# A minibinder for a DUF1090 domain-containing protein from Rouxiella

Target sequence: MKTTLATLLALPAIALATSAYASTPPQTCATKQQEIKQQLEYAHQHNNKEQIAGLQKALTESQEHCTESGLQADKQQKIAEKQEKVNERTRELKKAQATGDKDKIAKQQKKLDESLHELNEVSTR

Starting binder, a 68-residue minibinder: SQELQQQIVQAYFAMKDEYRELGLPEEQKKAFDMMLEIMMLPEDSPEFHEKAEEFLALFKELQEEAAQ

Modelled complex:
């Protein structure tokens, strides 16, 4: 009992410390275009003509068509999709808990872990 | 809020291994079940904000009791 409470104590401090990672800069049209330019630099260094042509087209299309409101709408759509996945995995975990089967619980927990990582990634970009 | 959601997700990763132990004390089991319910709520809903703050307060109380 005491060791279980002590473990619970230590874990919330870790959660507070990781809040600093939430300050990752959001993706903007400028950062997206800079990433394409960096990929173009690598493609030129490796003389990859197909990659160069594709990246040049992608850069031009982004410069002509990227809007901050469009990026935000895409982000919100991805967040909603990942949230639905988290909800599904959470319901599956609760069903596994009802069985008392530790292997089923661990399996569903791994699936929930993966969906939470995906939600965090789209939420922080 | 997104910040509060991130705190809940981090609490999940901190607690998930203890959840697999079927002999957990009732308070810890209740806290974990609350957290699972919170994770299914939209992060921009008032219900999420209300329940997430309730969970974090409970968690803090459990931490303080264990520190004694």
């Amino acid at each position: 009992m005491k060791t279980t409470l002590a473990t619970l104590l230590a874990l919330p401090a870790i959660a507070l410390a990781t809040s600093a990672y939430a300050s990752t800069p959001p993706q903007t049209c400028a950062t997206k275009q800079q990433e394409i330019k960096q990929q173009l630099e690598y493609a030129h260094q490796h003389n990859n003509k197909e990659q160069i042509a594709g990246l040049q087209k992608a850069l031009t299309e982004s410069q002509e068509h990227c809007t901050e409101s469009g990026l935000q709408a895409d982000k919100q759509q991805k967040i909603a999709e990942k949230q639905e996945k988290v909800n599904e995995r959470t319901r599956e975990l609760k069903k596994a808990q009802a069985t008392g089967d530790k292997d089923k619980i661990a399996k569903q927990q791994k699936k929930l872990d993966e969906s939470l990582h995906e939600l965090n990634e789209v939420s922080t970009r | 809020s997104q910040e509060l959601q991130q705190q809940i997700v981090q609490a999940y990763f901190a607690m998930k291994d203890e959840y697999r132990e079927l002999g957990l004390p009732e308070e810890q089991k209740k806290a974990f079940d609350m957290m699972l319910e919170i994770m299914m709520l939209p992060e921009d809903s008032p219900e999420f904000h209300e329940k997430a703050e309730e969970f974090l307060a409970l968690f803090k109380e459990l931490q303080e009791e264990a520190a004694q």

The site lies mainly on a helical surface of the target, running from Q83 to H117. Binder helix 1 lies against target Q109, L112, D113 and L116, while helix 2 faces target N87, T90, L93 and K94. The binder also touches the target's hydrophobic N-terminal segment.

All structures and binding effects here are model predictions, and experiments might show something different. Each trial makes substitutions in the binder and is compared with the baseline, the best design up to that point.

## Helix 1 and the polar contacts

Trial 1 makes F13L/A14T/Q28M/Q63M. Binder F13 packs against target D113, L116 and H117, while A14, Q28 and Q63 meet target L11, L8 and P12, respectively, the first only faintly. Applied to this binder, the set is predicted to be strongly detrimental to binding. The variant has no reliable placement on the target, so there are no new contacts to read, and the four substitutions cannot be separated.

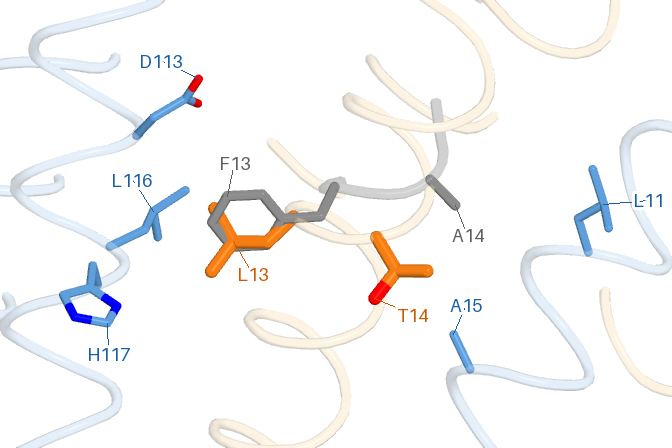
F13L and A14T near target L11, A15, D113, L116 and H117, with old side chains in gray, new ones in orange and target residues in blue. In every panel, a dashed line is a polar contact in that particular model; the discussion ignores those that don't recur across predictions.

Trial 2 makes E37D in helix 2, where the glutamate forms a salt bridge with target K94. Predicted affinity stands above that of the baseline. Aspartate keeps the bridge with a side chain one methylene shorter, which may cost less flexibility when the charges pair. The contacts themselves show no difference that explains the gain. E37D is carried forward into the new baseline.

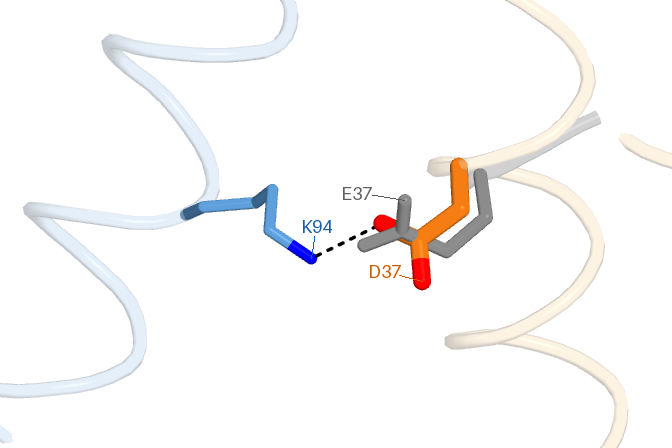
E37D beside target K94.

Trial 3 makes K16H/E65T. Binder K16 forms a salt bridge with target D113 and a backbone hydrogen bond with target Q109, whereas E65 has no consistent partner. The modelled complex binds far less tightly than the baseline, and its geometry is uncertain. Histidine is shorter than lysine and mostly uncharged at neutral pH, so loss of the bridge is a likely cause, although E65T may contribute.

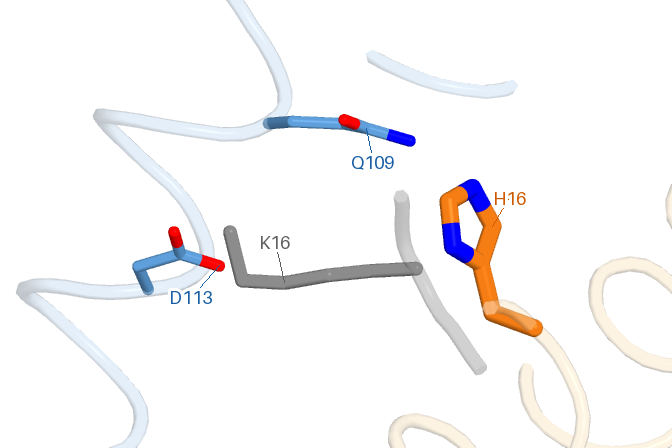
K16H overlaid on the baseline pose, with target Q109 and D113.

## Helix 2 and the residues around it

Trial 4 makes M40Q/L62I. Binder M40 rests on target N87 and T90, and L62 in helix 3 makes no lasting contact. With this pair, the binder is expected to grip the target much worse. Q40 packs only on T90, and I62 grazes target L5 and L9. Elsewhere, binder R20 loses target Q109, and binder M39 loses target L112. A polar amide may cover this patch less well than methionine does, though the trial does not isolate it.

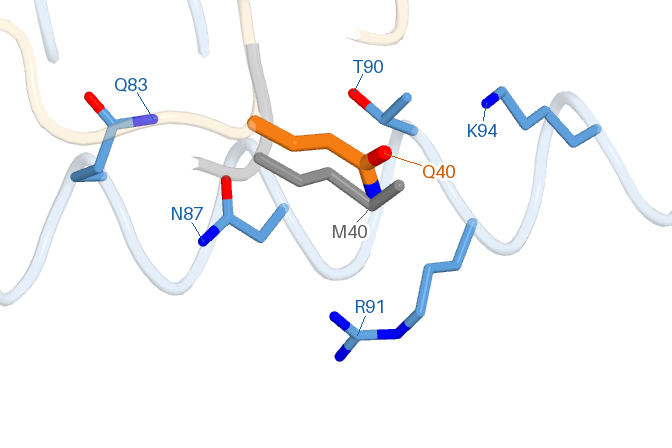
M40Q among target Q83, N87, T90, R91 and K94.

Trial 5 makes F13K/Y19K, both in helix 1. F13 lies on target D113 and L116, and Y19 both packs against and hydrogen-bonds to target Q97. The model estimates that the pair sharply diminishes binding, and it finds no dependable pose. Lysine lacks tyrosine's flat ring and hydroxyl, and two added positive charges may sit poorly against a lysine-rich surface.

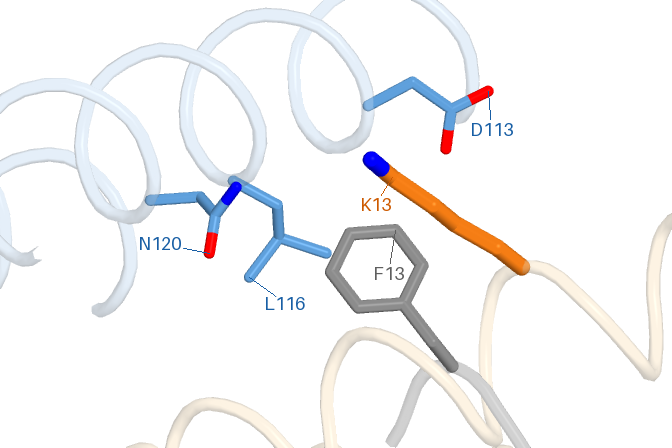
F13K near target D113, L116 and N120.

Trial 6 makes Y19S/L36W. Binder Y19 engages target Q97, and L36 nestles against target T90 and L93. These substitutions are predicted to be very harmful to binding, leaving the placement unresolved. Serine keeps a hydroxyl but probably cannot reach Q97, while tryptophan may crowd the space that leucine fills. Either could account for the loss.

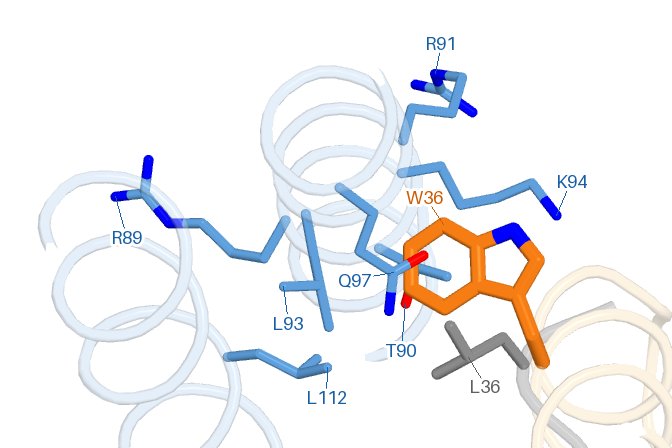
L36W overlaid on the baseline pose, with target T90, L93, K94, Q97 and their neighbors.

Trial 7 makes Q5I/Q28D. Binder Q5 hydrogen-bonds to target Q83, and Q28 brushes target L8 and L9. Computed affinity falls far below that of the baseline. The binder adopts a different pose, in which I5 packs on Q83 and D28 has no regular partner. Isoleucine's side chain cannot hydrogen-bond, and aspartate is a poor match for leucines, so either may help displace the binder.

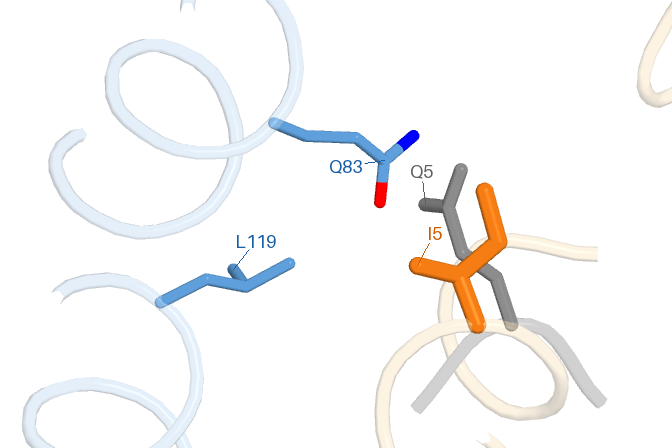
Q5I with target Q83 and L119, the baseline binder overlaid on the new pose.

Trial 8 makes Q10A/P25L. Binder Q10 only skims target L16 and A17, and P25, in the loop before helix 2, packs on target L8. The variant is predicted to bind much less tightly than the baseline, with no trustworthy pose. Such peripheral contacts do not explain so large a loss.

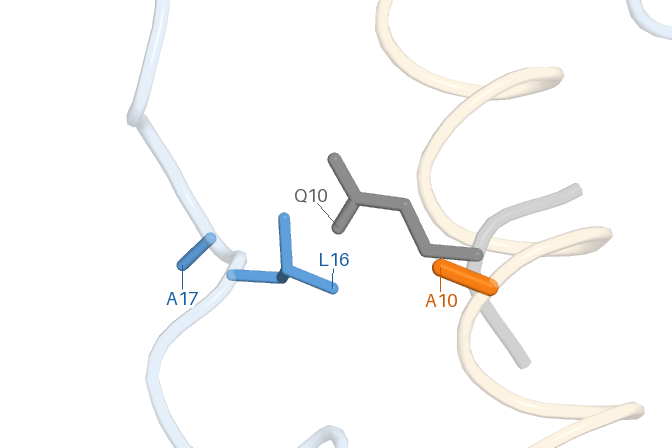
Q10A overlaid on the baseline pose, near target L16 and A17.

Trial 9 makes D33N/M40K in helix 2. D33 is in slight contact with target Q97, and M40 covers target N87 and T90. With these substitutions, the modelled grip is far worse. N33 lightly touches target K94 and Q97, while K40 keeps T90, gives up N87 and brings a positive charge close to K94. Binder L36 gains packing on K94, but binder M39 and F59 lose target L112 and L11, respectively.

Repulsion from K94 is a plausible cause. Both replacements of M40 also lose the N87 packing, which suggests that a nonpolar side chain suits this position, although neither is tested alone.

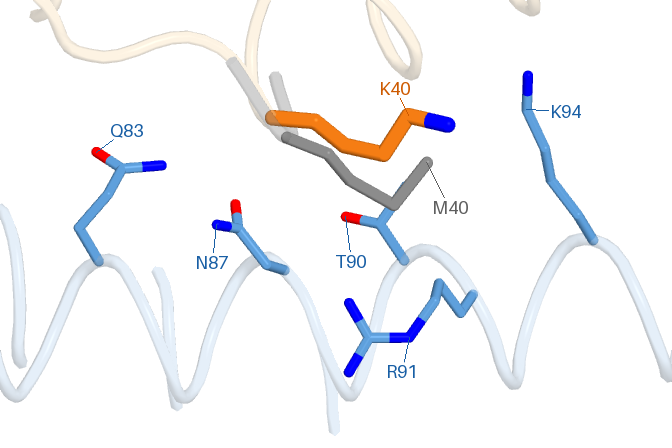
M40K among target Q83, N87, T90, R91 and K94.

## The patch around target L112 and L116

Trial 10 makes Q10W/Y12M. Binder Q10 sits at the fringe, by target L16 and A17. Y12 packs on target L112, D113 and L116 and hydrogen-bonds to D113. The model estimates a steep drop in binding and cannot place the variant with confidence. Methionine is hydrophobic enough for the leucines, but it lacks the ring and the hydroxyl that let tyrosine serve both kinds of partner. The bulk of W10 could also interfere.

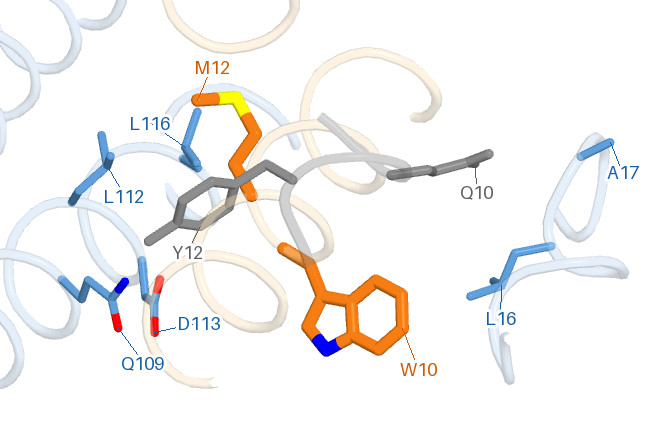
Q10W and Y12M overlaid on the baseline pose, with target L16, A17, Q109, L112, D113 and L116.

Trial 11 makes Q5M/Y12M. Binder Q5 hydrogen-bonds to target Q83, and Y12 joins the two target leucines to D113. This pair is predicted to be severely detrimental, and no clear pose emerges. Y12M has now accompanied a large loss with two different partners, which points toward the tyrosine. However, Q5M removes a hydrogen-bonding group of its own.

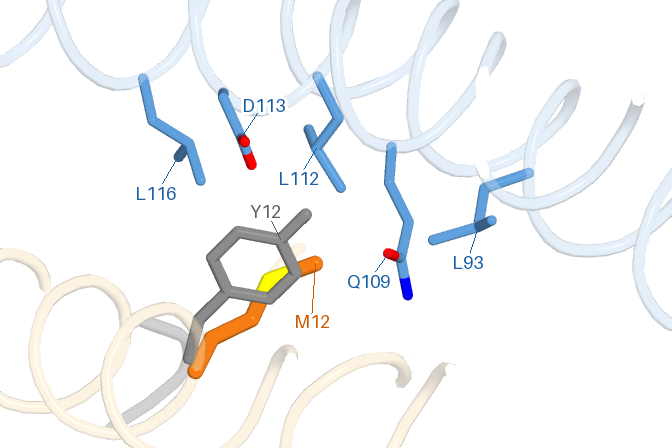
Y12M overlaid on the baseline pose, with target L93, Q109, L112, D113 and L116.

Trial 12 makes Y12S/L62W, changing the same tyrosine together with a leucine that has no stable target contact. Expected affinity stands well below that of the baseline, and the arrangement of the complex is again uncertain. Serine offers a hydroxyl with little reach or packing surface. Taken with the methionine variants, this suggests that position 12 needs both bulk and a polar tip, though W62 might also disturb the binder's fold.

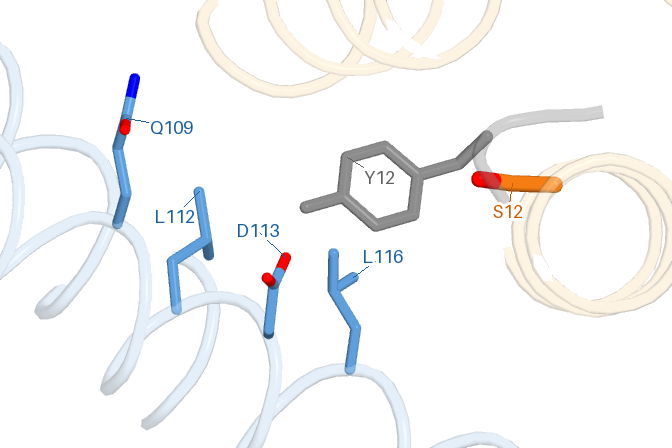
Y12S near target Q109, L112, D113 and L116.

## Helix 3, the loops and neighboring positions

Trial 13 makes L36Q/A66F. Binder L36 packs on target T90 and L93, while A66, near the end of helix 3, grazes target L5, A6, L9 and A10. The complex is predicted to be far weaker than the baseline, without a credible pose. Glutamine puts a polar group against L93. Together with L36W, this hints that position 36 prefers a medium-sized aliphatic residue, but the added bulk of F66 is another possible cause.

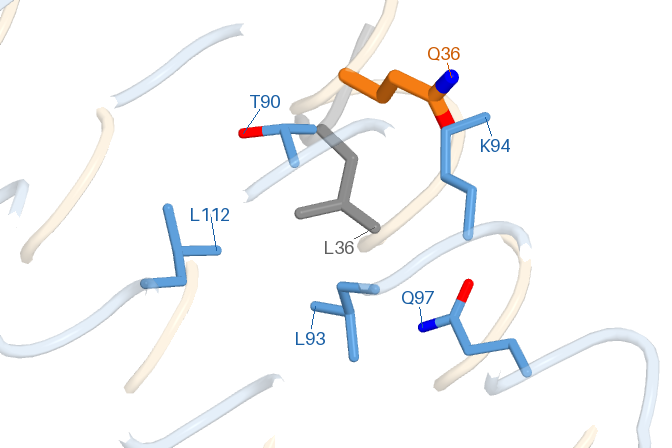
L36Q overlaid on the baseline pose, with target T90, L93, K94, Q97 and L112.

Trial 14 makes Q63W, at a helix 3 position that just reaches target L11 and I14. With Q63W, the binder is predicted to grip the target about the same. The tryptophan spreads over target L8, L9, A10 and P12, while binder F59 loses target L11. The new packing may merely offset the old, or this segment may contribute little. More contact need not mean a better prediction, and Q63W is not kept.

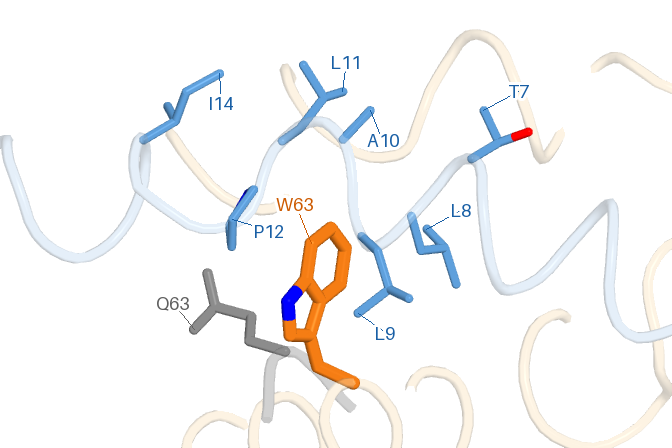
Q63W against target residues T7 through P12 and I14.

Trial 15 makes F13V/E43M. Binder F13 lies on target D113 and L116, and E43, in the loop after helix 2, has no persistent partner. The model estimates that the pair boosts binding. V13 makes no steady contact, but M43 packs on target L119 and S123. Binder Q2 gains target S123 and T124, and binder Q6 hydrogen-bonds to target N120. Meanwhile, binder Y12 and K16 lose packing on D113, and R20 loses packing on Q109.

The interface thus extends toward the target's C-terminus, plausibly because methionine suits L119 better than a carboxylate does. The smaller valine may also let helix 1 settle, but the two effects are not separated. F13 is dispensable in this context, so loss of its ring need not explain trials 1 and 5. Both substitutions join the baseline.

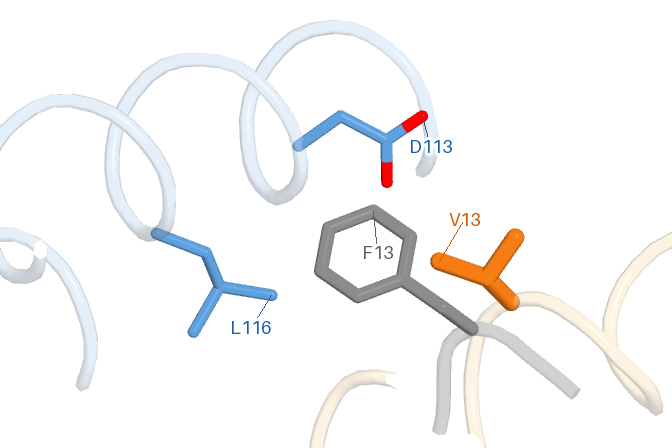
F13V beside target D113 and L116.

Trial 16 makes V9I/P25S/D33Q/M39L. Binder V9 and M39 both pack on target L116, and M39 also has a backbone hydrogen bond with target Q83. P25 rests on target L8, and D33 only grazes target Q97. Applied to this binder, the set is predicted to be beneficial.

The pose shifts. I9 and L39 retain their predecessors' contacts, S25 leaves the target, and Q33 hydrogen-bonds to Q97. Binder Q5 gains target L119, Y12 hydrogen-bonds to the backbone of target Q109, and K16 packs on D113 again. Binder Q2, A14 and M43 lose target S123, P12 and L119, respectively.

Glutamine is longer than aspartate or the asparagine of trial 9, which may explain its reach to Q97. The branched side chains may also fit L116 more snugly, but no substitution can take the credit alone. The gain despite P25S suggests that proline itself is not required. All four are kept.

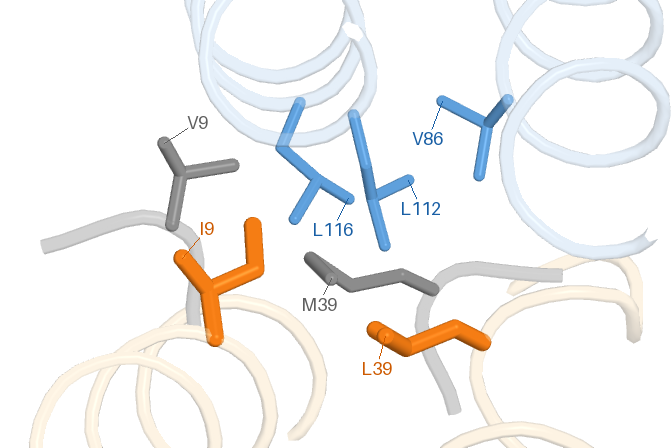
M39L and V9I with target V86, L112 and L116.

## The resulting interface

The best design overall comes from trial 16 and carries V9I/F13V/P25S/D33Q/E37D/M39L/E43M. It is predicted to bind far better than the starting binder, with a confidently modelled interface.

Final sequence: SQELQQQIIQAYVAMKDEYRELGLSEEQKKAFQMMLDILMLPMDSPEFHEKAEEFLALFKELQEEAAQ

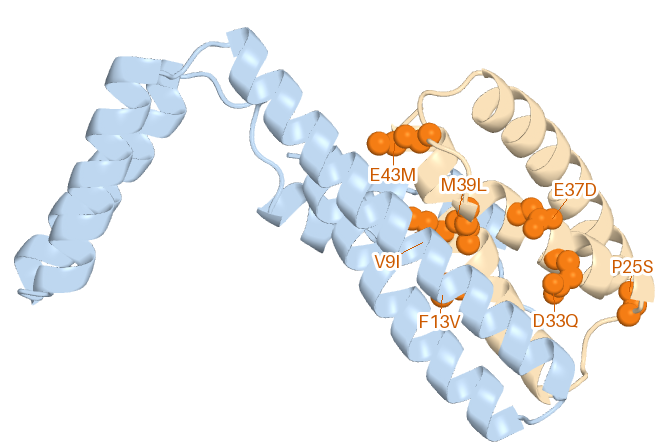
The whole final complex, with the target in pale blue, the binder in pale orange and the side chains that differ from the start as orange spheres.

The predictions favor a hydrophobic center on target L112 and L116, covered by aliphatic residues at binder positions 9 and 39 and by tyrosine at 12, whose hydroxyl can also reach target D113. On helix 2, they favor leucine at 36 against target L93 and methionine at 40 across target N87 and T90. A nonpolar residue at 43 extends the packing to target I79 and S123.

Around this center, the favored design matches charges: binder K16 with target D113, E21 with target K102, and D37 with target K94. Only the preference for aspartate over glutamate at 37 rests on an isolated gain. Long polar side chains complete the rim, with binder Y19 and Q33 hydrogen-bonding to target Q97, R20 to target Q109, and Q6 to target N120.

The predictions argue against replacing Y12, K16 or Y19, making position 36 bulky or polar, and putting a polar or positive residue at 40, although each warning comes from combined substitutions. Extra bulk at 63, against the target's N-terminal segment, brings no predicted benefit.